Client: What chemical problem does this site on the jacalin-like lectin domain protein from Mycena albidolilacea pose?

The target sequence: MTLHGGNGGEPFDDGTGGSVRPRLSAIIVRYGWRLDFIQCQYDDGTFTQGHGGEGGQEQVFQLLPDEHIVSISGRSADEVDGIQFTTNTGRQSPYFGGSGGNAFVDPAPQGMRLYSFRGRSAARVDALAPNWV

The starting minibinder, 86 residues long: MKKKGEDNMTEEEKRKMRKIFREIMDFYINAQKEAKAKGDKKKAEKFKKMAFALMGLRLASNKTDSIKEHKKLIEKFLKDVEEILQ

Predicted structure:
């Protein structure tokens, strides 16, 4: 239950869903030397709110129909420097971010998958942790 | 350094446009959630579709600096919204 990053920005928590839990289908990021923005998209066409700012370049990590995310790795210090996702099939996203900070790995508990994020943000993503379900 | 009369958006103009898209996206997402909570499935579906269309505009706009191309993308988005609200 560790937030990766620092204490800046404002807290957010996208939760673990309600009685209906759509499948995570994509993660939208913006990044440069650090992680600037993160937002989740689900297979019913809904989204979480976006967290962070408008800097960096944007990329979408699409999940294949039978994929779910089982590990988040990256680098962080006073902010989230970067992040990478690993799926149940062993496929990895590109690394989104820069080379600063210290490495972390946050694997899902057995049988669980990424649903959303919690953390802190302002102009960038100050801290991040997965919501495993 | 954008020269007068060029068809390219400056970095400042692009950031302002991304902020506008972000604010509209936030509105659509909140409106969809609010409509769903009230049981208004038709309104929730319309806002969901508009958020999806706006995501398309946002992603396409990141691929070009051209003012002319951005205008085309915005016009397509507005047409999509009109059809959704019909």
């Amino acid at each position: 239950m560790t937030l990766h990053g620092g204490n800046g920005g404002e807290p957010f928590d996208d939760g673990t869903g309600g009685s209906v839990r759509p499948r995570l289908s994509a993660i939208i990021v913006r990044y440069g030397w650090r992680l600037d923005f993160i937002q989740c998209q689900y297979d019913d066409g809904t989204f979480t709110q976006g967290h962070g700012g408008e800097g960096g370049q944007e990329q979408v990590f699409q999940l294949l129909p039978d994929e779910h995310i089982v590990s988040i790795s990256g680098r962080s210090a006073d902010e989230v420097d970067g992040i990478q996702f690993t799926t149940n099939t062993g496929r990895q996203s590109p690394y989104f971010g820069g080379s600063g900070g210290n490495a972390f790995v946050d694997p899902a508990p057995q049988g669980m998958r990424l649903y959303s994020f919690r953390g802190r943000s302002a102009a960038r993503v100050d801290a991040l942790a997965p919501n495993w379900v | 350094m954008k020269k007068k009369g060029e068809d390219n958006m400056t970095e400042e103009e692009k950031r302002k446009m991304r902020k506008i898209f972000r604010e509209i996206m936030d509105f659509y997402i909140n409106a969809q959630k609010e409509a769903k909570a009230k049981g208004d499935k038709k309104k929730a579906e319309k806002f969901k579709k508009m958020a999806f269309a706006l995501m398309g505009l946002r992603l396409a706009s990141n691929k070009t600096d051209s003012i002319k191309e951005h205008k085309k993308l915005i016009e397509k988005f507005l047409k999509d919204v009109e059809e959704i609200l019909q």

Consultant: The target's strands and loops mix hydrophobic I28, F37 and F47 with polar Q39 and Q49, acidic E54 and E58, and basic R30. A binder must cover nonpolar surface while satisfying the polar groups it takes out of water. All structures and outcomes here are computed rather than measured, with each effect judged by comparing predicted interfaces.

Client: What do F52→H and L59→Y do in the binder's second helix?

Consultant: They are expected to reduce affinity greatly, so the start remains our reference. There, L59 rests against target V60, and F52 grazes target Q41 and F47. The variant has no reliable placement, and either replacement could be responsible.

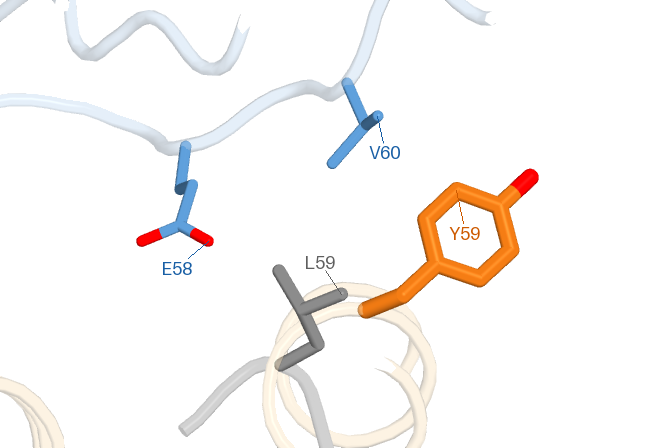
L59→Y beside target E58 and V60, with the old side chain gray, the new one orange and target residues blue. Dashes in these pictures mark polar contacts in a single prediction; the description keeps to bonds found in a majority of the models.

Client: And I29→L in the first helix, with R58→N in the second?

Consultant: That variant comes out far behind in the prediction. Binder I29 normally lies against target F47 and Q49, while R58 touches target F37, hydrogen-bonds to Q39 and forms a salt bridge with E58. Short, neutral asparagine probably cannot do the same, though the new arrangement is uncertain.

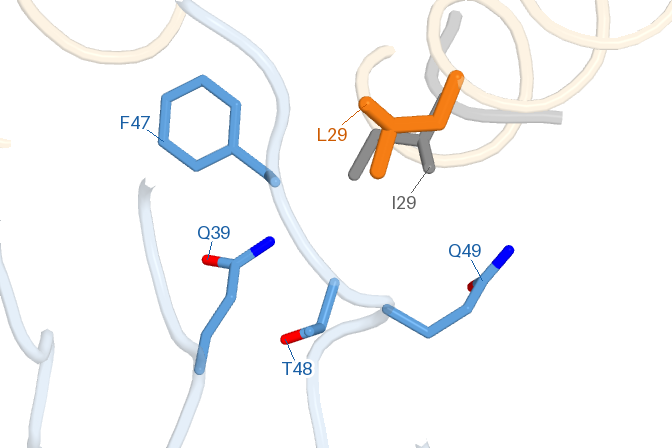
I29→L with target Q39, F47, T48 and Q49.

Client: What about K33→T with R58→F?

Consultant: Predicted affinity falls sharply. First-helix K33 only brushes target F47 and Q49, so I suspect position 58, where phenylalanine cannot supply arginine's charge or hydrogen bonds. No dependable pose emerges to confirm that.

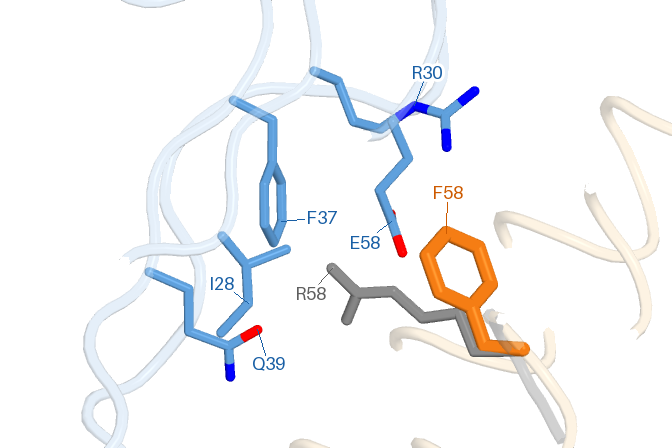
R58→F laid onto the reference pose, near target F37, Q39 and E58.

Client: How do M55→R and N62→R fare?

Consultant: They fall far behind in the prediction. In the reference's second helix, M55 nestles against target I28 and F47, and N62 hydrogen-bonds to target E58. Burying a charge on that hydrophobic patch may be costly, but the variant's placement is unresolved.

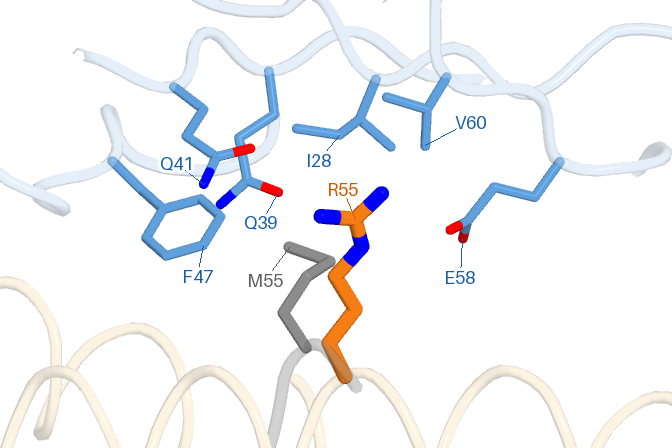
M55→R with target I28, F47 and their neighbours.

Client: What happens with R22→N and M55→F?

Consultant: They are expected to enhance affinity, and this variant becomes the reference. First-helix R22 gives up its salt bridge to target E54, its packing on F37 and its hydrogen bonds to the G50 and G52 backbone; N22 merely skims that area. Binder F55 keeps the contacts with target I28 and F47, and binder M25 now meets F47 too, although binder R58 and L59 leave target F37 and V60 respectively. An aromatic ring plausibly covers the hydrophobic patch better, but neither replacement is isolated.

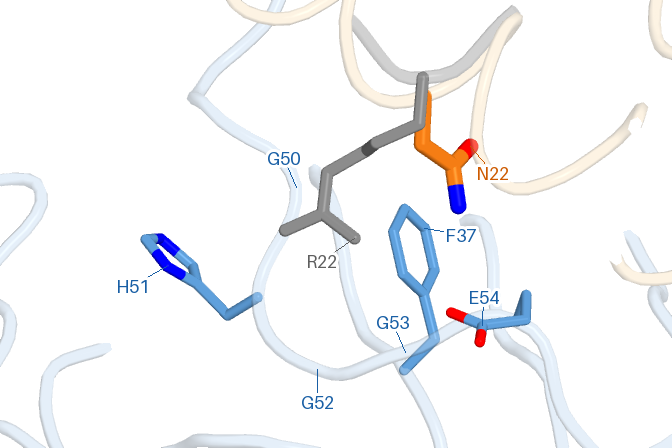
R22→N near target F37, G50, G52 and E54.

Client: From there, what about N30→H and A51→L?

Consultant: A large drop in affinity is predicted. First-helix N30 hydrogen-bonds to target Q49, which histidine hardly reaches. Second-helix L51 touches target F47, as alanine does. Binder K36 gains a salt bridge to target D44 and binder R58 regains target F37, while binder K48 slips off target T46. The lost hydrogen bond may matter, but these mixed changes don't readily explain so large a drop.

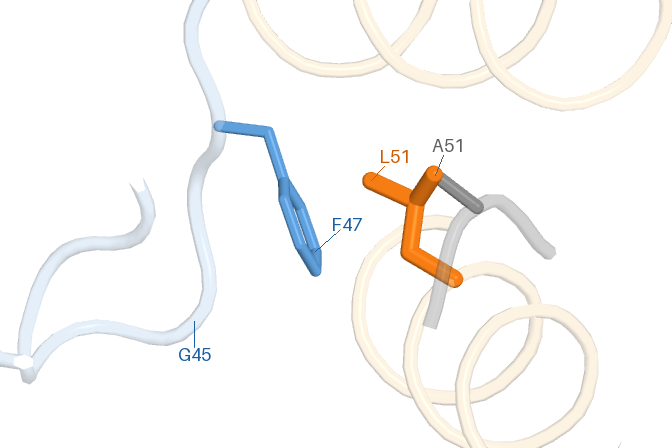
A51→L beside target G45 and F47.

Client: And D26→N with F52→Q?

Consultant: This pair comes out ahead in the prediction and is carried forward. Both old side chains make only glancing contact. In the first helix, N26 now lies against target Q49 and hydrogen-bonds to it and to the G50 backbone. Binder Q52 settles on target G45 and bonds to its backbone. Neutral amides seem to suit these loops, though binder R58 also ends up near the like charge of target R30.

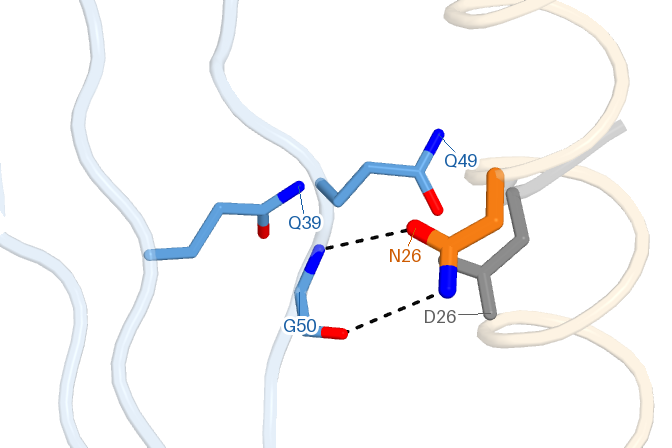
D26→N with target Q39, Q49 and G50.

Client: What follows from I29→A and K33→E?

Consultant: They are expected to reduce affinity substantially. Binder I29 spans target F47, T48 and Q49 in the reference, whereas K33 is marginal. Alanine would probably leave that surface uncovered, but the variant gives no trustworthy pose.

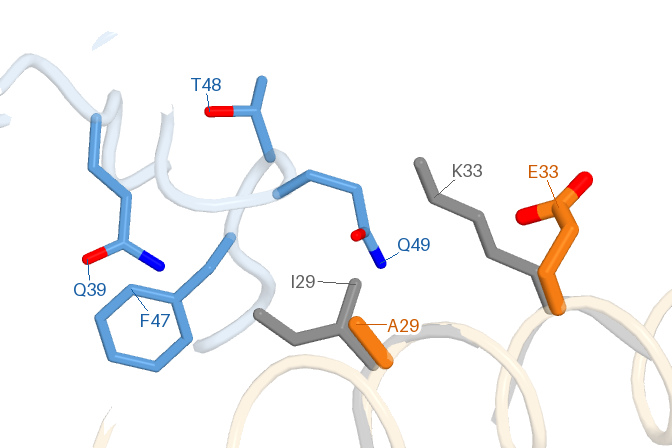
I29→A and K33→E laid onto the reference pose, near target F47, T48 and Q49.

Client: How about I29→T with N62→Y?

Consultant: It comes out behind in the prediction. Binder T29 keeps contact with target F47 and T48 and hydrogen-bonds to Q49. Binder Y62 trades the hydrogen bond to target E58 for packing and bonds to target R30. Meanwhile, binder R18 moves away from target R30 and loses its bond to the E54 backbone, and binder N26 loses a bond to target Q49. The new polar contacts apparently fail to repay those losses.

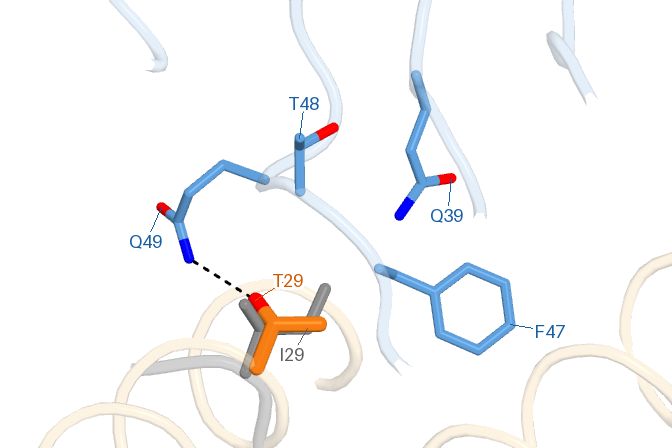
I29→T with target Q39, F47, T48 and Q49.

Client: And I29→F with A51→P?

Consultant: Modelled affinity is much lower. Phenylalanine may be too bulky for isoleucine's seat on target F47, T48 and Q49. Binder A51 scarcely meets target F47 in this reference, but proline could distort the second helix. Without a credible pose, both ideas remain inferences.

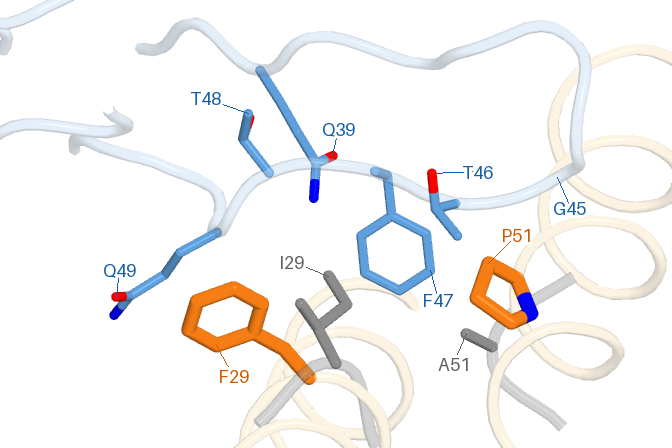
I29→F and A51→P near target G45, T46, F47, T48 and Q49.

Client: What do N22→D and L54→M do?

Consultant: They are expected to enhance affinity, and both enter the reference. Binder N22, which by now hydrogen-bonds to target R30, becomes an aspartate that forms a salt bridge with it. Second-helix position 54 makes no lasting target contact with either side chain. Charge pairing is therefore the likelier explanation, though methionine could contribute indirectly.

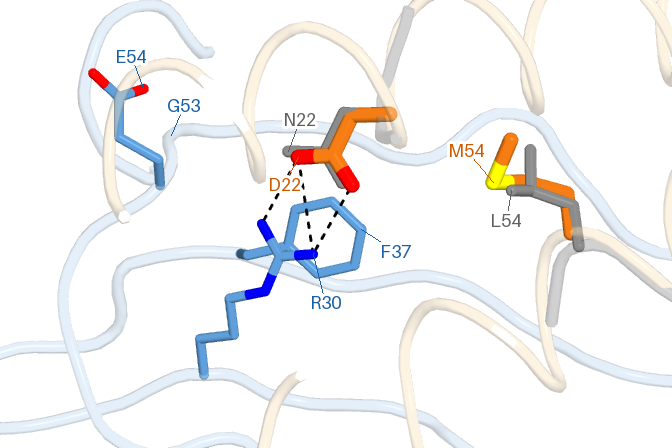
N22→D and L54→M, with target R30, F37, G53 and E54.

Client: What about R18→P and K48→Q?

Consultant: The prediction puts them far behind. First-helix R18 lies along target R30 and E54 and hydrogen-bonds to the E54 and G56 backbone. Second-helix K48 bonds to the backbone of target D44 and rests on G45 and T46. Proline cannot donate hydrogen bonds and may bend the helix, while glutamine shortens the reach at 48. Where the variant sits is unclear.

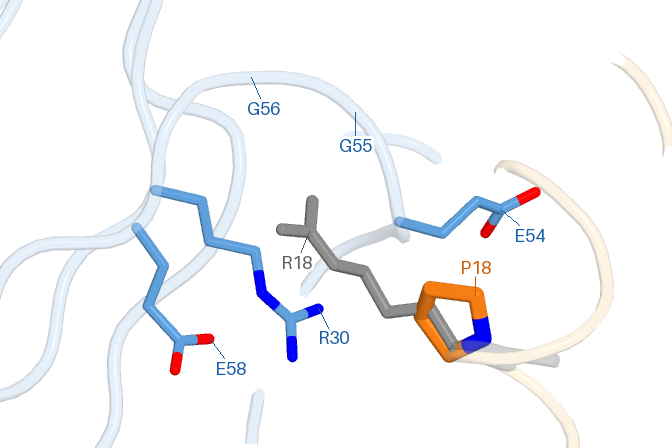
R18→P laid onto the reference pose, near target R30, E54 and G56.

Client: How does K48→E with F55→L compare?

Consultant: Expected affinity drops steeply. Glutamate cannot donate lysine's hydrogen bond to target D44 and brings a like charge near it. Leucine offers target I28 and F47 less surface than phenylalanine. Either might explain why no convincing complex emerges.

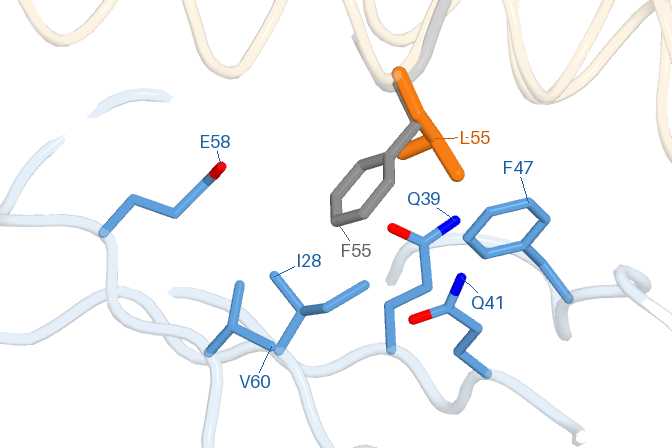
F55→L laid onto the reference pose, with target I28, F47 and their neighbours.

Client: And R18→Q with R58→Q?

Consultant: These come out far behind in the prediction. Both arginines sit near positively charged target R30, so glutamine might ease repulsion. However, it may not reach the target backbone at E54 and G56, and it cannot form the salt bridge to target E58. Those contacts seem to outweigh the repulsion, although the variant cannot be placed reliably.

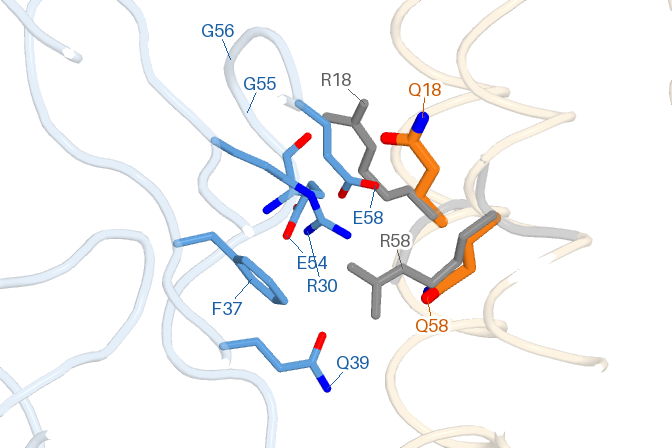
R18→Q and R58→Q laid onto the reference pose, near target R30, Q39, E54, G56 and E58.

Client: What happens with R15→M and R58→L?

Consultant: They are expected to reduce affinity severely. First-helix R15 leans on target E54, and leucine at 58 cannot reproduce arginine's bonds to target Q39 and E58. The pose is again undetermined. Every variant replacing R58 fares poorly, which suggests it matters, though each carries another replacement.

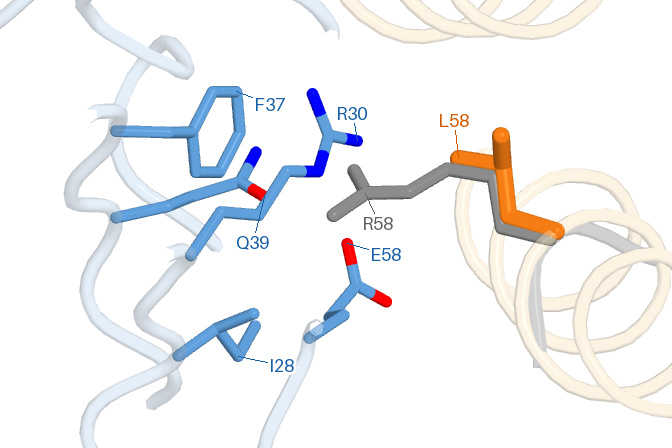
R58→L laid onto the reference pose, near target R30, Q39 and E58.

Client: And Q32→L with D80→E?

Consultant: That variant trails by a wide margin in the prediction. First-helix position 32 only grazes target T46 before and after, and third-helix position 80 has no persistent target contact in either form. The contacts don't explain this result.

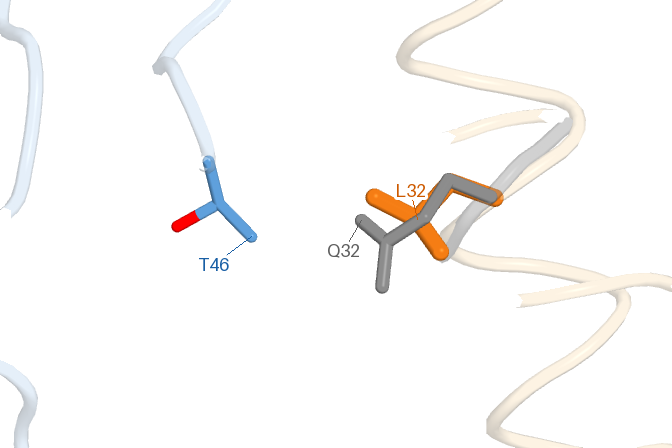
Q32→L beside target T46.

Client: Which design is best overall?

Consultant: The reference carrying R22→D (by way of asparagine), D26→N, F52→Q, L54→M and M55→F, which comes out far ahead of the start and has a confidently predicted interface.

Its sequence: MKKKGEDNMTEEEKRKMRKIFDEIMNFYINAQKEAKAKGDKKKAEKFKKMAQAMFGLRLASNKTDSIKEHKKLIEKFLKDVEEILQ

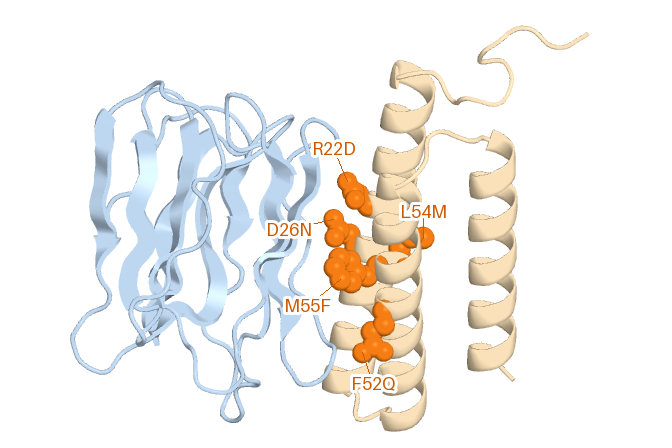
The final complex, with the target pale blue, the binder pale orange and side chains that differ from the start as orange spheres.

Client: So what does this target want from a binder?

Consultant: The predictions favor a hydrophobic centre, with binder M25, I29 and F55 gathered on target F47, and F55 also covering target I28. Around it, they favor neutral amides at binder positions 26 and 52 for target Q49, G50 and G45, and an acid at 22 facing target R30. They also favor keeping long, basic side chains: R18 for the target's E54 and G56 backbone, K48 for its D44 backbone, and R58 for its Q39 and E58, with binder N62 also bonding to E58.

They argue against charge at binder position 55, swapping out isoleucine at 29, proline in the contacting helices, and removing arginines merely because they lie near target R30. Since the replacements come in pairs, each preference for a single position remains an inference.